Designing a nanobody against a carboxymuconolactone decarboxylase-like protein

The target is a carboxymuconolactone decarboxylase-like domain-containing protein from Bacillota: MVDNCFGDYYTRQGLNYQERELMTFCYLAAQGGVEPQLEGHAEANIQNGNDYLFLIKVISQNLPLIGYPRSLNALRCATEAKAKVEEQ

The starting nanobody, numbered sequentially along its chain, is: QVQLVESGGGLVQAGGSLRLSCAASGFTVSRNVMYWYRQAPGKEREWVAAILISGGSTRYADSVKGRFTISRDNAKNTVYLQMNSLKPEDTAVYYCNVDRIGSSLTVEEYWGQGTQVTVSA

Modelled complex:
Amino acid sequence: MVDNCFGDYYTRQGLNYQERELMTFCYLAAQGGVEPQLEGHAEANIQNGNDYLFLIKVISQNLPLIGYPRSLNALRCATEAKAKVEEQ
Amino acid sequence: QVQLVESGGGLVQAGGSLRLSCAASGFTVSRNVMYWYRQAPGKEREWVAAILISGGSTRYADSVKGRFTISRDNAKNTVYLQMNSLKPEDTAVYYCNVDRIGSSLTVEEYWGQGTQVTVSA
């Protein structure tokens, strides 16, 4: 019961880059009206381990929270980001 | 029903040109990112080009930049790949592809049947 207390503390000290990029993507998707930033952070996610199909799942789970128009916008931005990452 | 039908492939000598077409039905090409991929025998399928939703901006694999041009005709719901200065290494089956965003916000991947391009030395 107490055996992971210090381990949990160290693993929870902060978000790594991948986790920060995912949170930023979700925040920008909810905010709306910031498509260049949303697309850029989708690119960063795809390049750093949160691939396109994972982002699609994330957006789907957020649909009840942010609604249809913002979810559609996020799907479009993620899909354009995928195309840009494919170029690199 | 979503359908992608490629055409325009064939045999051409090195240095020649071909124009591929991808006729789409069941969705609007201008509302989706459209892709061309190719697969040479014994190799993995590789991305070639994309045309984006916003402004129709285009992206290319390094191996085809300056030689290939992707475009679309929204009235005909068709995507094109103009291939110039063809090389034997461009020999492959070329596929049209879309990640279609449906009205239920699902993303569904569709592929055409492919069209063969053969570039002889």

All structures and all effects of sequence changes described here are computed predictions, not measurements.

How does L52G alter the interaction between binder and target? The predicted interaction is greatly diminished. In the starting design, the first parent, CDR2 residue L52 rests against the target's E80 and K84. Glycine removes that side chain and loosens the backbone, either of which may explain why the mutant finds no reliable binding position. The parent stays.

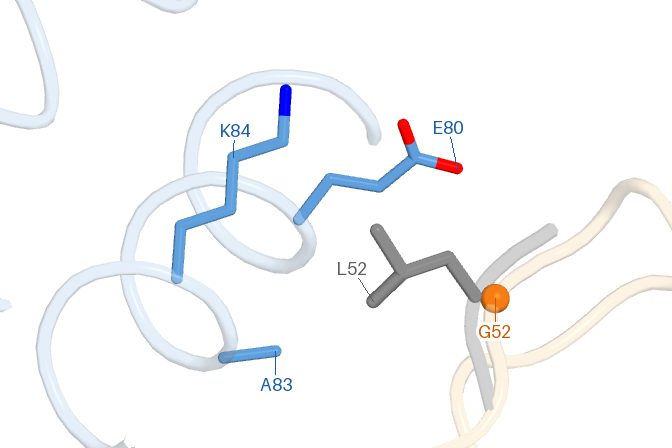
L52G laid onto the parent's pose near target E80, A83 and K84, with the old side chain gray, the new one orange and target residues blue. In every panel, a dashed line is a polar contact in that particular model; a bond that most other predictions lack is treated as absent in the text.

What is the binding consequence of R31E/D99V? Predicted binding is greatly enhanced, and this mutant becomes the parent. In CDR1, R31 only grazes the target's R76, whereas E31 makes a backbone hydrogen bond to it and removes a pairing of like charges. In CDR3, V99 keeps the aspartate's contact with target Y52 but gives up its salt bridge to K82.

Other contacts shift too. The binder's Y35 and Y37 gain hydrogen bonds to the target's T79 backbone and K82, respectively, while its I101 moves from target L75 and R76 to L63, Y68, S71 and L72. Neither edit can take the credit alone.

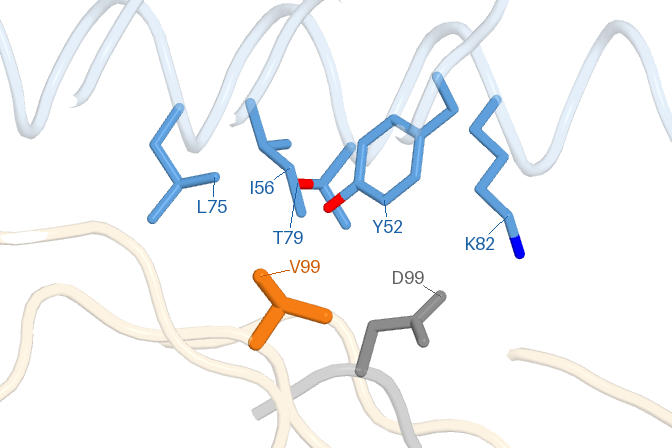
D99V with target Y52, I56, L75, T79 and K82.

Which direction does affinity move with R59I/E109Q? Sharply downward, by prediction, so the parent stays. R59 in CDR2 lies against the target's A83, K84 and E87, forming a salt bridge with E87 despite the like charge of K84. E109 in CDR3 only brushes target L53 and I56. The mutant has no dependable pose, and since isoleucine cannot form the salt bridge, R59I is the likelier cause.

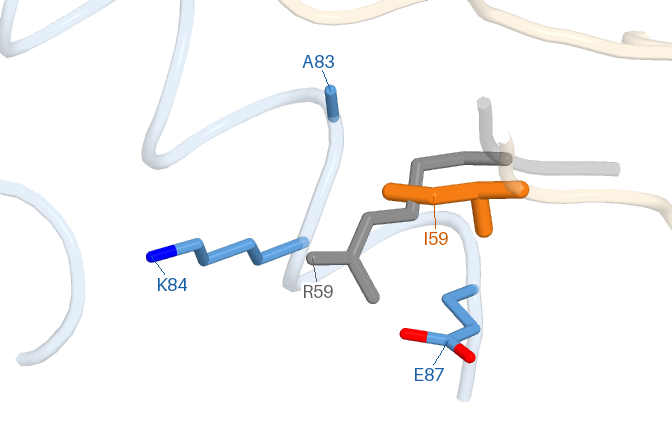
R59I with target A83, K84 and E87.

Before V33G/R59T goes on an order sheet, does it hurt binding? Yes, predicted binding suffers badly, and the parent is kept. Glycine strips away the CDR1 side chain that sits on the target's T79 and E80, while threonine lacks the reach and charge to pair with E87. No convincing complex emerges, and either loss could be responsible.

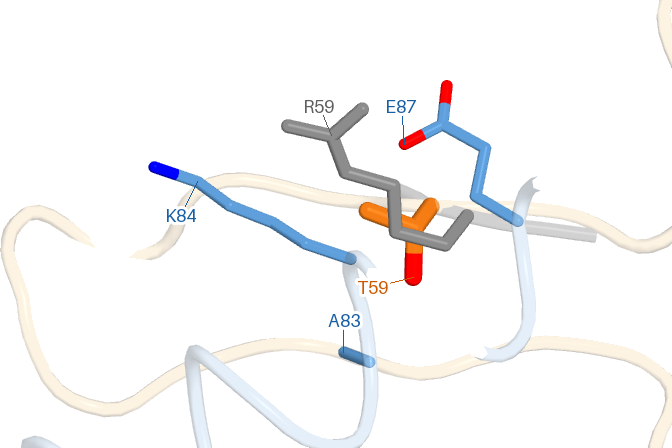
R59T with target A83, K84 and E87.

Could E31W/R59Y cost the binder some of its grip? Yes, the modelled grip loosens greatly, leaving the parent in place. Tryptophan puts a bulky ring where E31 meets the target's R76, and tyrosine, though long, offers target E87 no positive charge. With no trustworthy pose for the mutant, the two effects cannot be told apart.

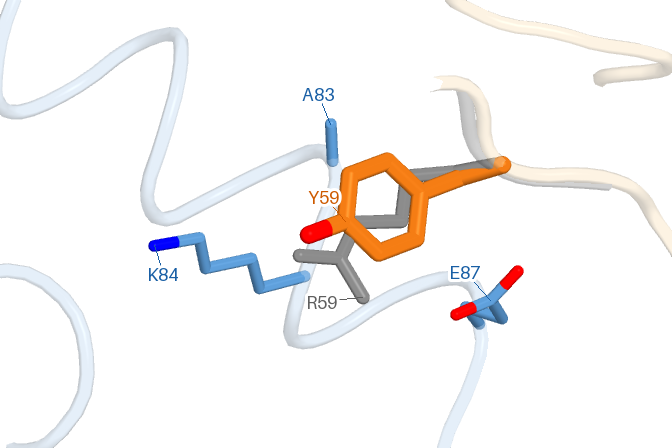
R59Y laid onto the parent's pose near target A83, K84 and E87.

Is V99T/I101E an order to regret? Probably; predicted binding gets much worse, and both edits are dropped. In the parent's CDR3, V99 touches the target's Y52 and I101 nestles among L63, Y68, S71 and L72. The mutant does not settle on the target, plausibly because a hydroxyl and a charge are costly to bury against these largely nonpolar surfaces.

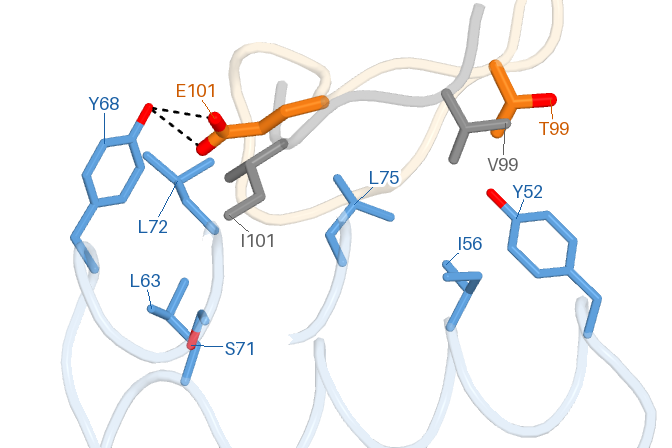
V99T and I101E with target Y52, I56, L63, Y68, S71, L72 and L75.

How does E31Y/I101T alter the interaction? It is predicted to be much diminished, so the parent stands. Tyrosine removes the negative charge beside the target's R76, and threonine is smaller and more polar than the isoleucine lying against target L63, Y68 and L72. Both are plausible liabilities, but the mutant yields no reliable pose to inspect.

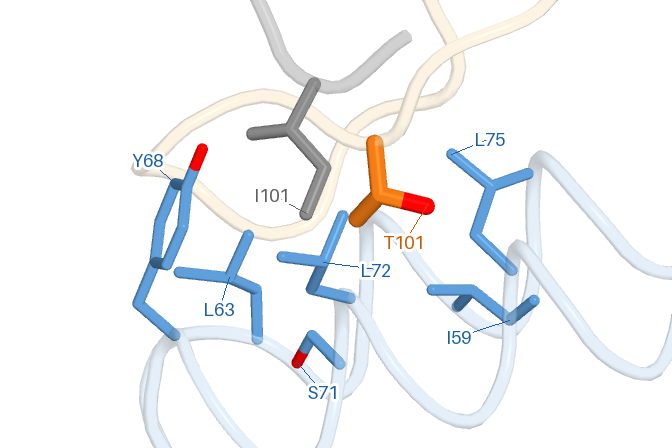
I101T laid onto the parent's pose near target I59, L63, Y68, S71, L72 and L75.

What does R100Y/E109D mean for binding? Much reduced binding is predicted, and the parent is retained. These CDR3 positions start out marginal, with R100 grazing the target's L75 and E109 grazing L53 and I56, and neither replacement holds a steady contact. The binder's Y35 and Y37 lose their hydrogen bonds to target T79 and K82, although its V99 gains contact with T79 and its I101 with L75. The damage may therefore be indirect, through a change in how the loop sits.

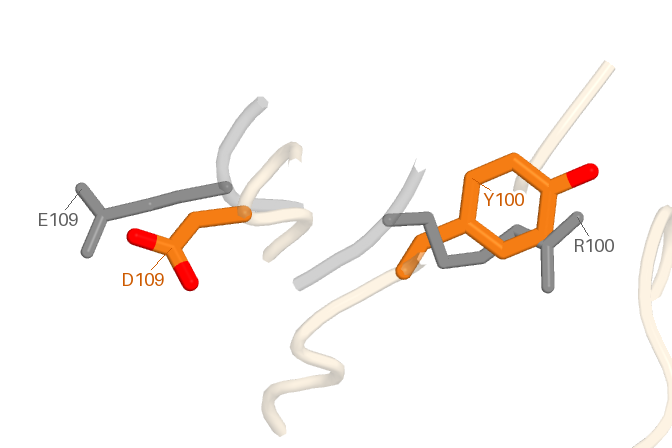
R100Y and E109D, with the old binder laid onto the new pose and no target residue close enough to be drawn.

Which way does affinity move with T106I? Upward in the prediction, making this mutant the new parent. The CDR3 residue touches the target's S60 both before and after the edit. A larger side chain may cover that spot better or steady the loop, but the contacts themselves do not explain the gain.

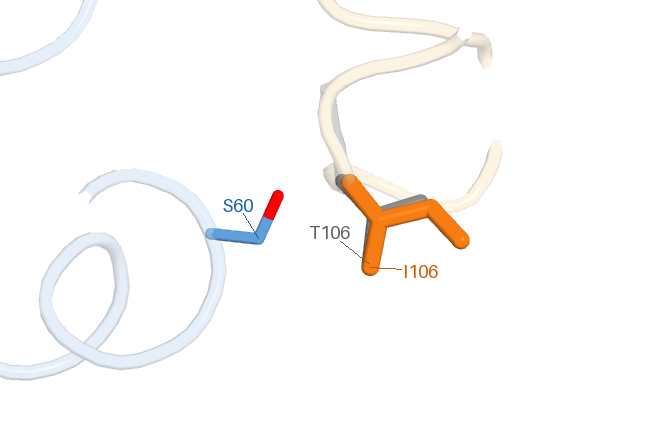
T106I with target S60.

Before ordering Y35F/E109I, does it hurt binding? No, it is predicted to help, and the mutant takes over as parent. In CDR1, F35 loses the tyrosine's hydrogen bond to the target's T79 backbone, but keeps touching T79 and A83 and adds K82. In CDR3, I109 makes real contact with target I56, which glutamate only skimmed, and a nonpolar side chain should suit that neighbour. The binder's L52 also regains contact with target K84, and its K65 a salt bridge with E87. Each edit's share of the gain is unknown.

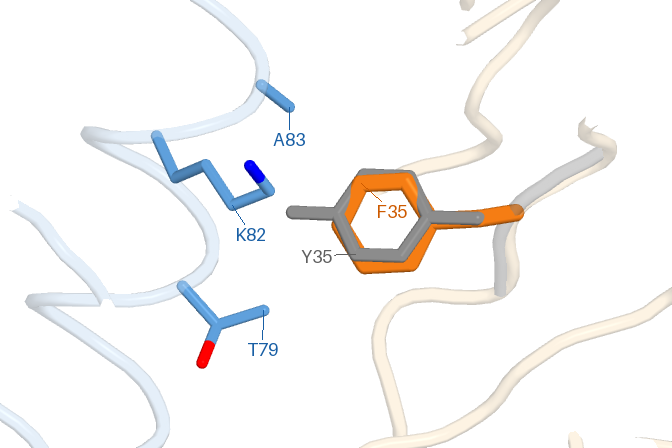
Y35F with target T79, K82 and A83.

Could R59S/V107L cost the binder some grip? Yes, the predicted grip loosens severely, and the parent remains. Serine abandons the salt bridge to the target's E87. V107 in CDR3 fits against target I56, I59 and L75 and makes a backbone hydrogen bond to S60, an arrangement that the longer leucine might crowd. No dependable pose results, but other mutants lacking R59 fare as poorly, so leucine need not be at fault.

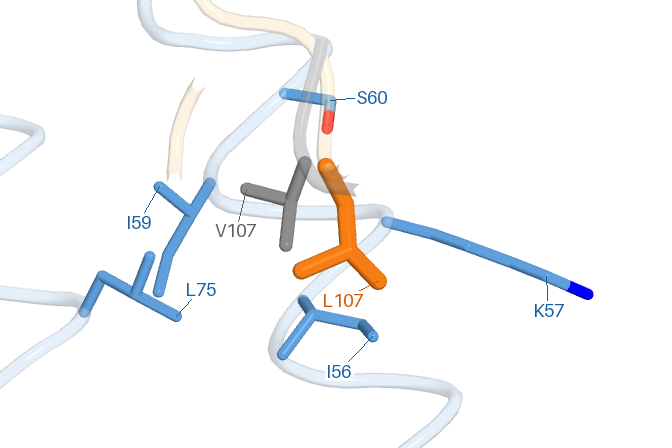
V107L laid onto the parent's pose near target I56, K57, I59, S60 and L75.

Would ordering I106H bring regret? Not really; predicted binding is about the same, and the parent keeps its isoleucine. Histidine still touches the target's S60, and the binder's L52 picks up a contact with target A83. Since a polar ring serves about as well here, the earlier gain over threonine probably reflects more than hydrophobicity.

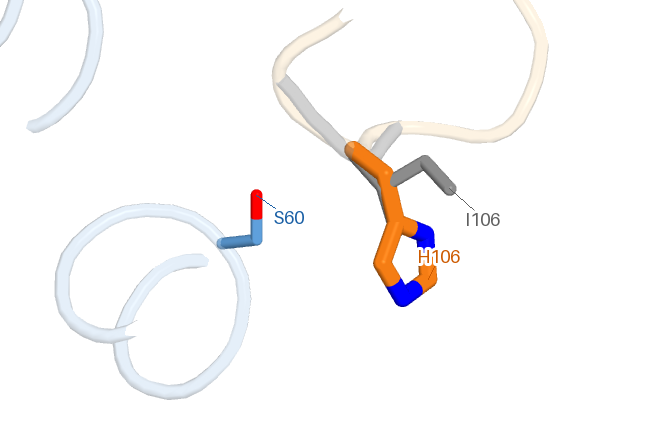
I106H with target S60.

How does E31I alter the interaction? The modelled interaction is greatly diminished, with no credible pose, and the edit is discarded. The parent's E31 makes a backbone hydrogen bond to the target's R76. Isoleucine still has a backbone, so the glutamate side chain seems to matter, perhaps by attracting the arginine or shaping CDR1. That reading also fits the mutants carrying tryptophan and tyrosine here.

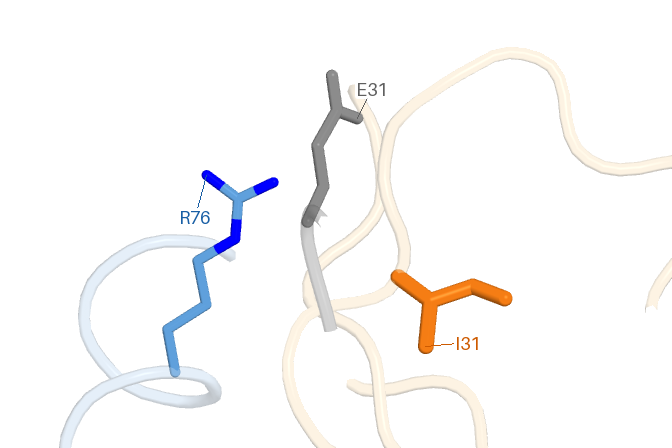
E31I laid onto the parent's pose near target R76.

What is the binding consequence of I53P/R100Y? Predicted binding is heavily reduced, and the parent is unchanged. I53 in CDR2 leans on the target's R76 and makes a backbone hydrogen bond to E80. Proline has no backbone NH to donate and restricts the loop's shape, which could explain the lack of a reliable pose. However, R100Y, beside target L75, also appears in an earlier poor mutant and may contribute.

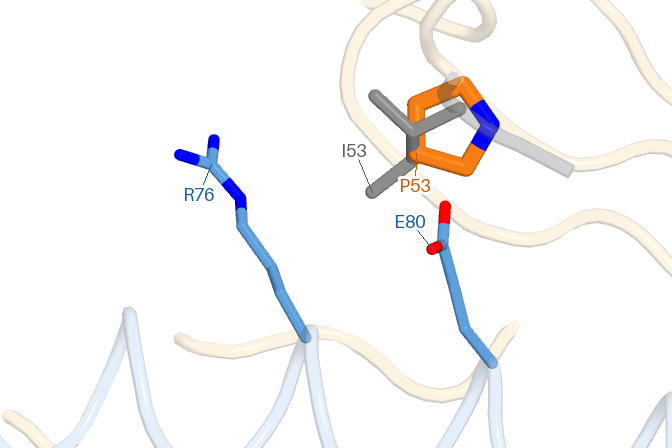
I53P laid onto the parent's pose near target R76 and E80.

Where does affinity go with R100F/I101F? Far downward, as computed, so the parent stays. Like the arginine, F100 hardly reaches the target's L75. F101 keeps the isoleucine's partners and adds target I59, L75 and a backbone hydrogen bond to Y68, while the binder's E31 gains a salt bridge to R76. Yet the binder's I106 loses target S60, and its V107 loses target I59. The ring may displace its neighbours in CDR3, or losing R100 may be the problem; either way, new contacts do not guarantee a better prediction.

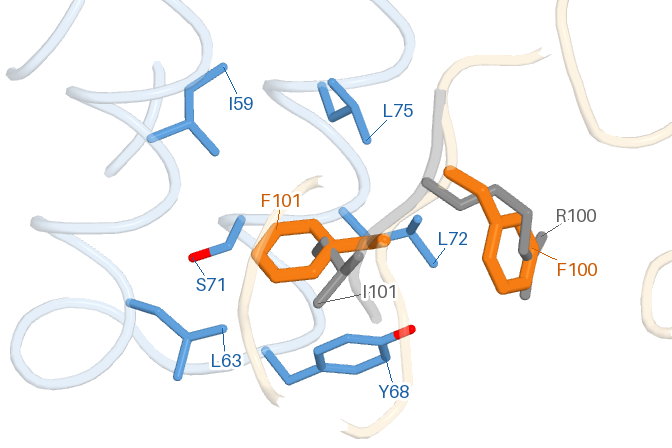
R100F and I101F with target I59, L63, Y68, S71, L72 and L75.

Before F35P/I106L is ordered, does it hurt binding? No, it is predicted to be essentially neutral, and the parent is kept. L106 touches the target's S60 just as isoleucine does, but P35 holds none of the phenylalanine's contacts with target T79, K82 and A83. The binder's W47 gains contact with target A83 as its R59 loses it. These contacts do not explain why the ring can be spared at so little cost.

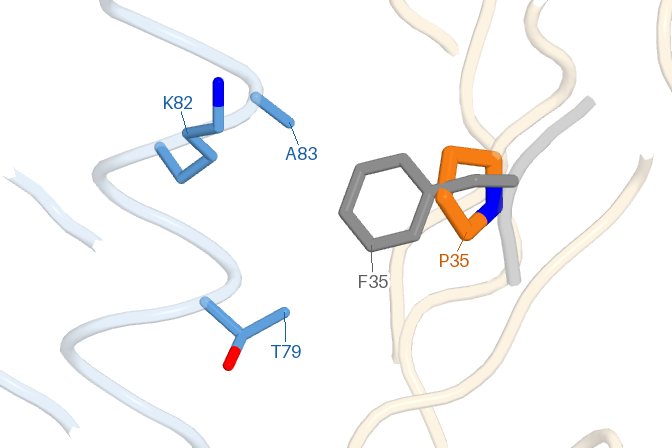
F35P with target T79, K82 and A83.

Could T58A cost the binder any grip? No, the predicted grip stays about as before, and the edit is not carried forward. Threonine and alanine at this CDR2 position both only skim the target's E87, so trimming the side chain appears to give up little.

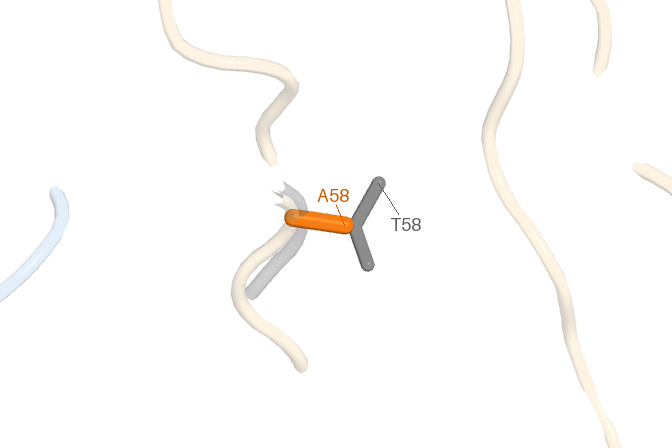
T58A, with no target residue close enough to be drawn.

Is L52F/V107T an order to regret? Probably; binding is predicted to get much worse, and the parent holds. Phenylalanine adds bulk where L52 meets the target's E80 and K84. Threonine keeps valine's shape but brings a hydroxyl to the nonpolar target residues I56, I59 and L75. The mutant has no convincing pose, and either mismatch could be the reason.

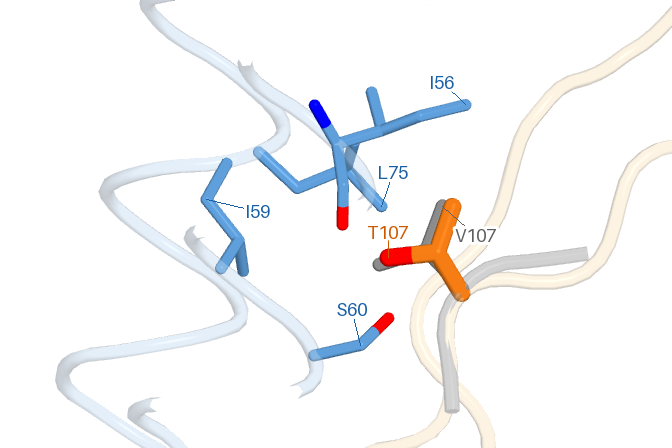
V107T laid onto the parent's pose near target I56, I59, S60 and L75.

How does I106D/I109E alter the interaction? It is predicted to be greatly diminished, so neither edit is kept. D106 scarcely reaches the target's S60, and E109 gives up target I56 and merely brushes L53. The binder's L52, S54 and L105 also lose contacts with target K84, E80 and Y68, respectively. Two acidic side chains probably suit this stretch of target helix poorly, though their effects are not separated.

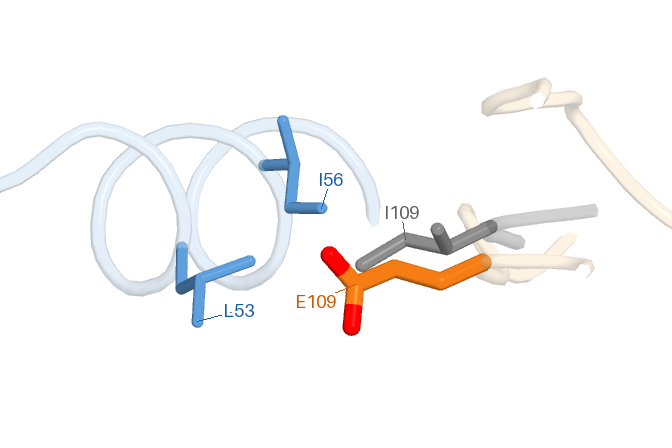
I109E with target L53 and I56.

The best design overall carries R31E/Y35F/D99V/T106I/E109I and is predicted to bind far better than the start, with a confidently modelled interface: QVQLVESGGGLVQAGGSLRLSCAASGFTVSENVMFWYRQAPGKEREWVAAILISGGSTRYADSVKGRFTISRDNAKNTVYLQMNSLKPEDTAVYYCNVVRIGSSLIVEIYWGQGTQVTVSA

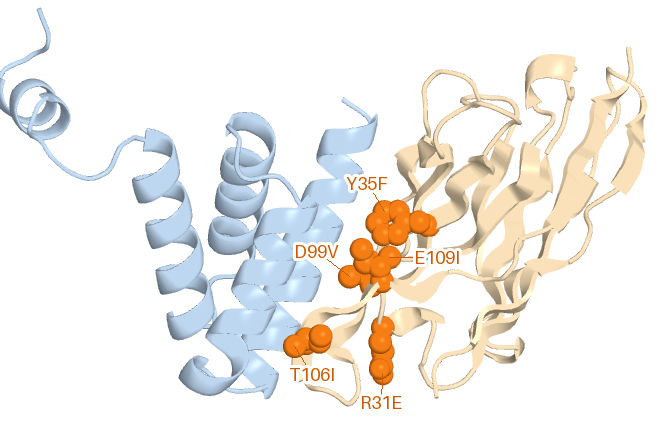
The whole final complex, with the target pale blue, the binder pale orange and the side chains that differ from the start as orange spheres.

The predictions favor a binder that covers two neighbouring surfaces of this helical target. On the largely nonpolar one, formed by target Y52, I56, I59, L63, Y68, L72 and L75, they favor aliphatic CDR3 side chains: V99, I101, L105, V107 and I109. Binder position 106, over target S60, does about equally well with isoleucine or histidine, and apparently leucine.

Along the more charged surface, from target R76 to E87, they favor the binder's E31 beside R76, V33 and L52 against E80, I53 and S54 hydrogen bonding to E80, and R59 and K65 pairing with E87. The binder's F35 and framework W47 add packing, although position 35 seems tolerant, as does 58.

The clearest changes to avoid are L52G and E31I, each predicted to be very damaging alone. Evidence from paired edits also argues against replacing the binder's R59, putting proline at 53 or glycine at 33, adding aromatic rings at 100 or 101, making 101 or 107 polar, and placing acidic residues at 106 and 109.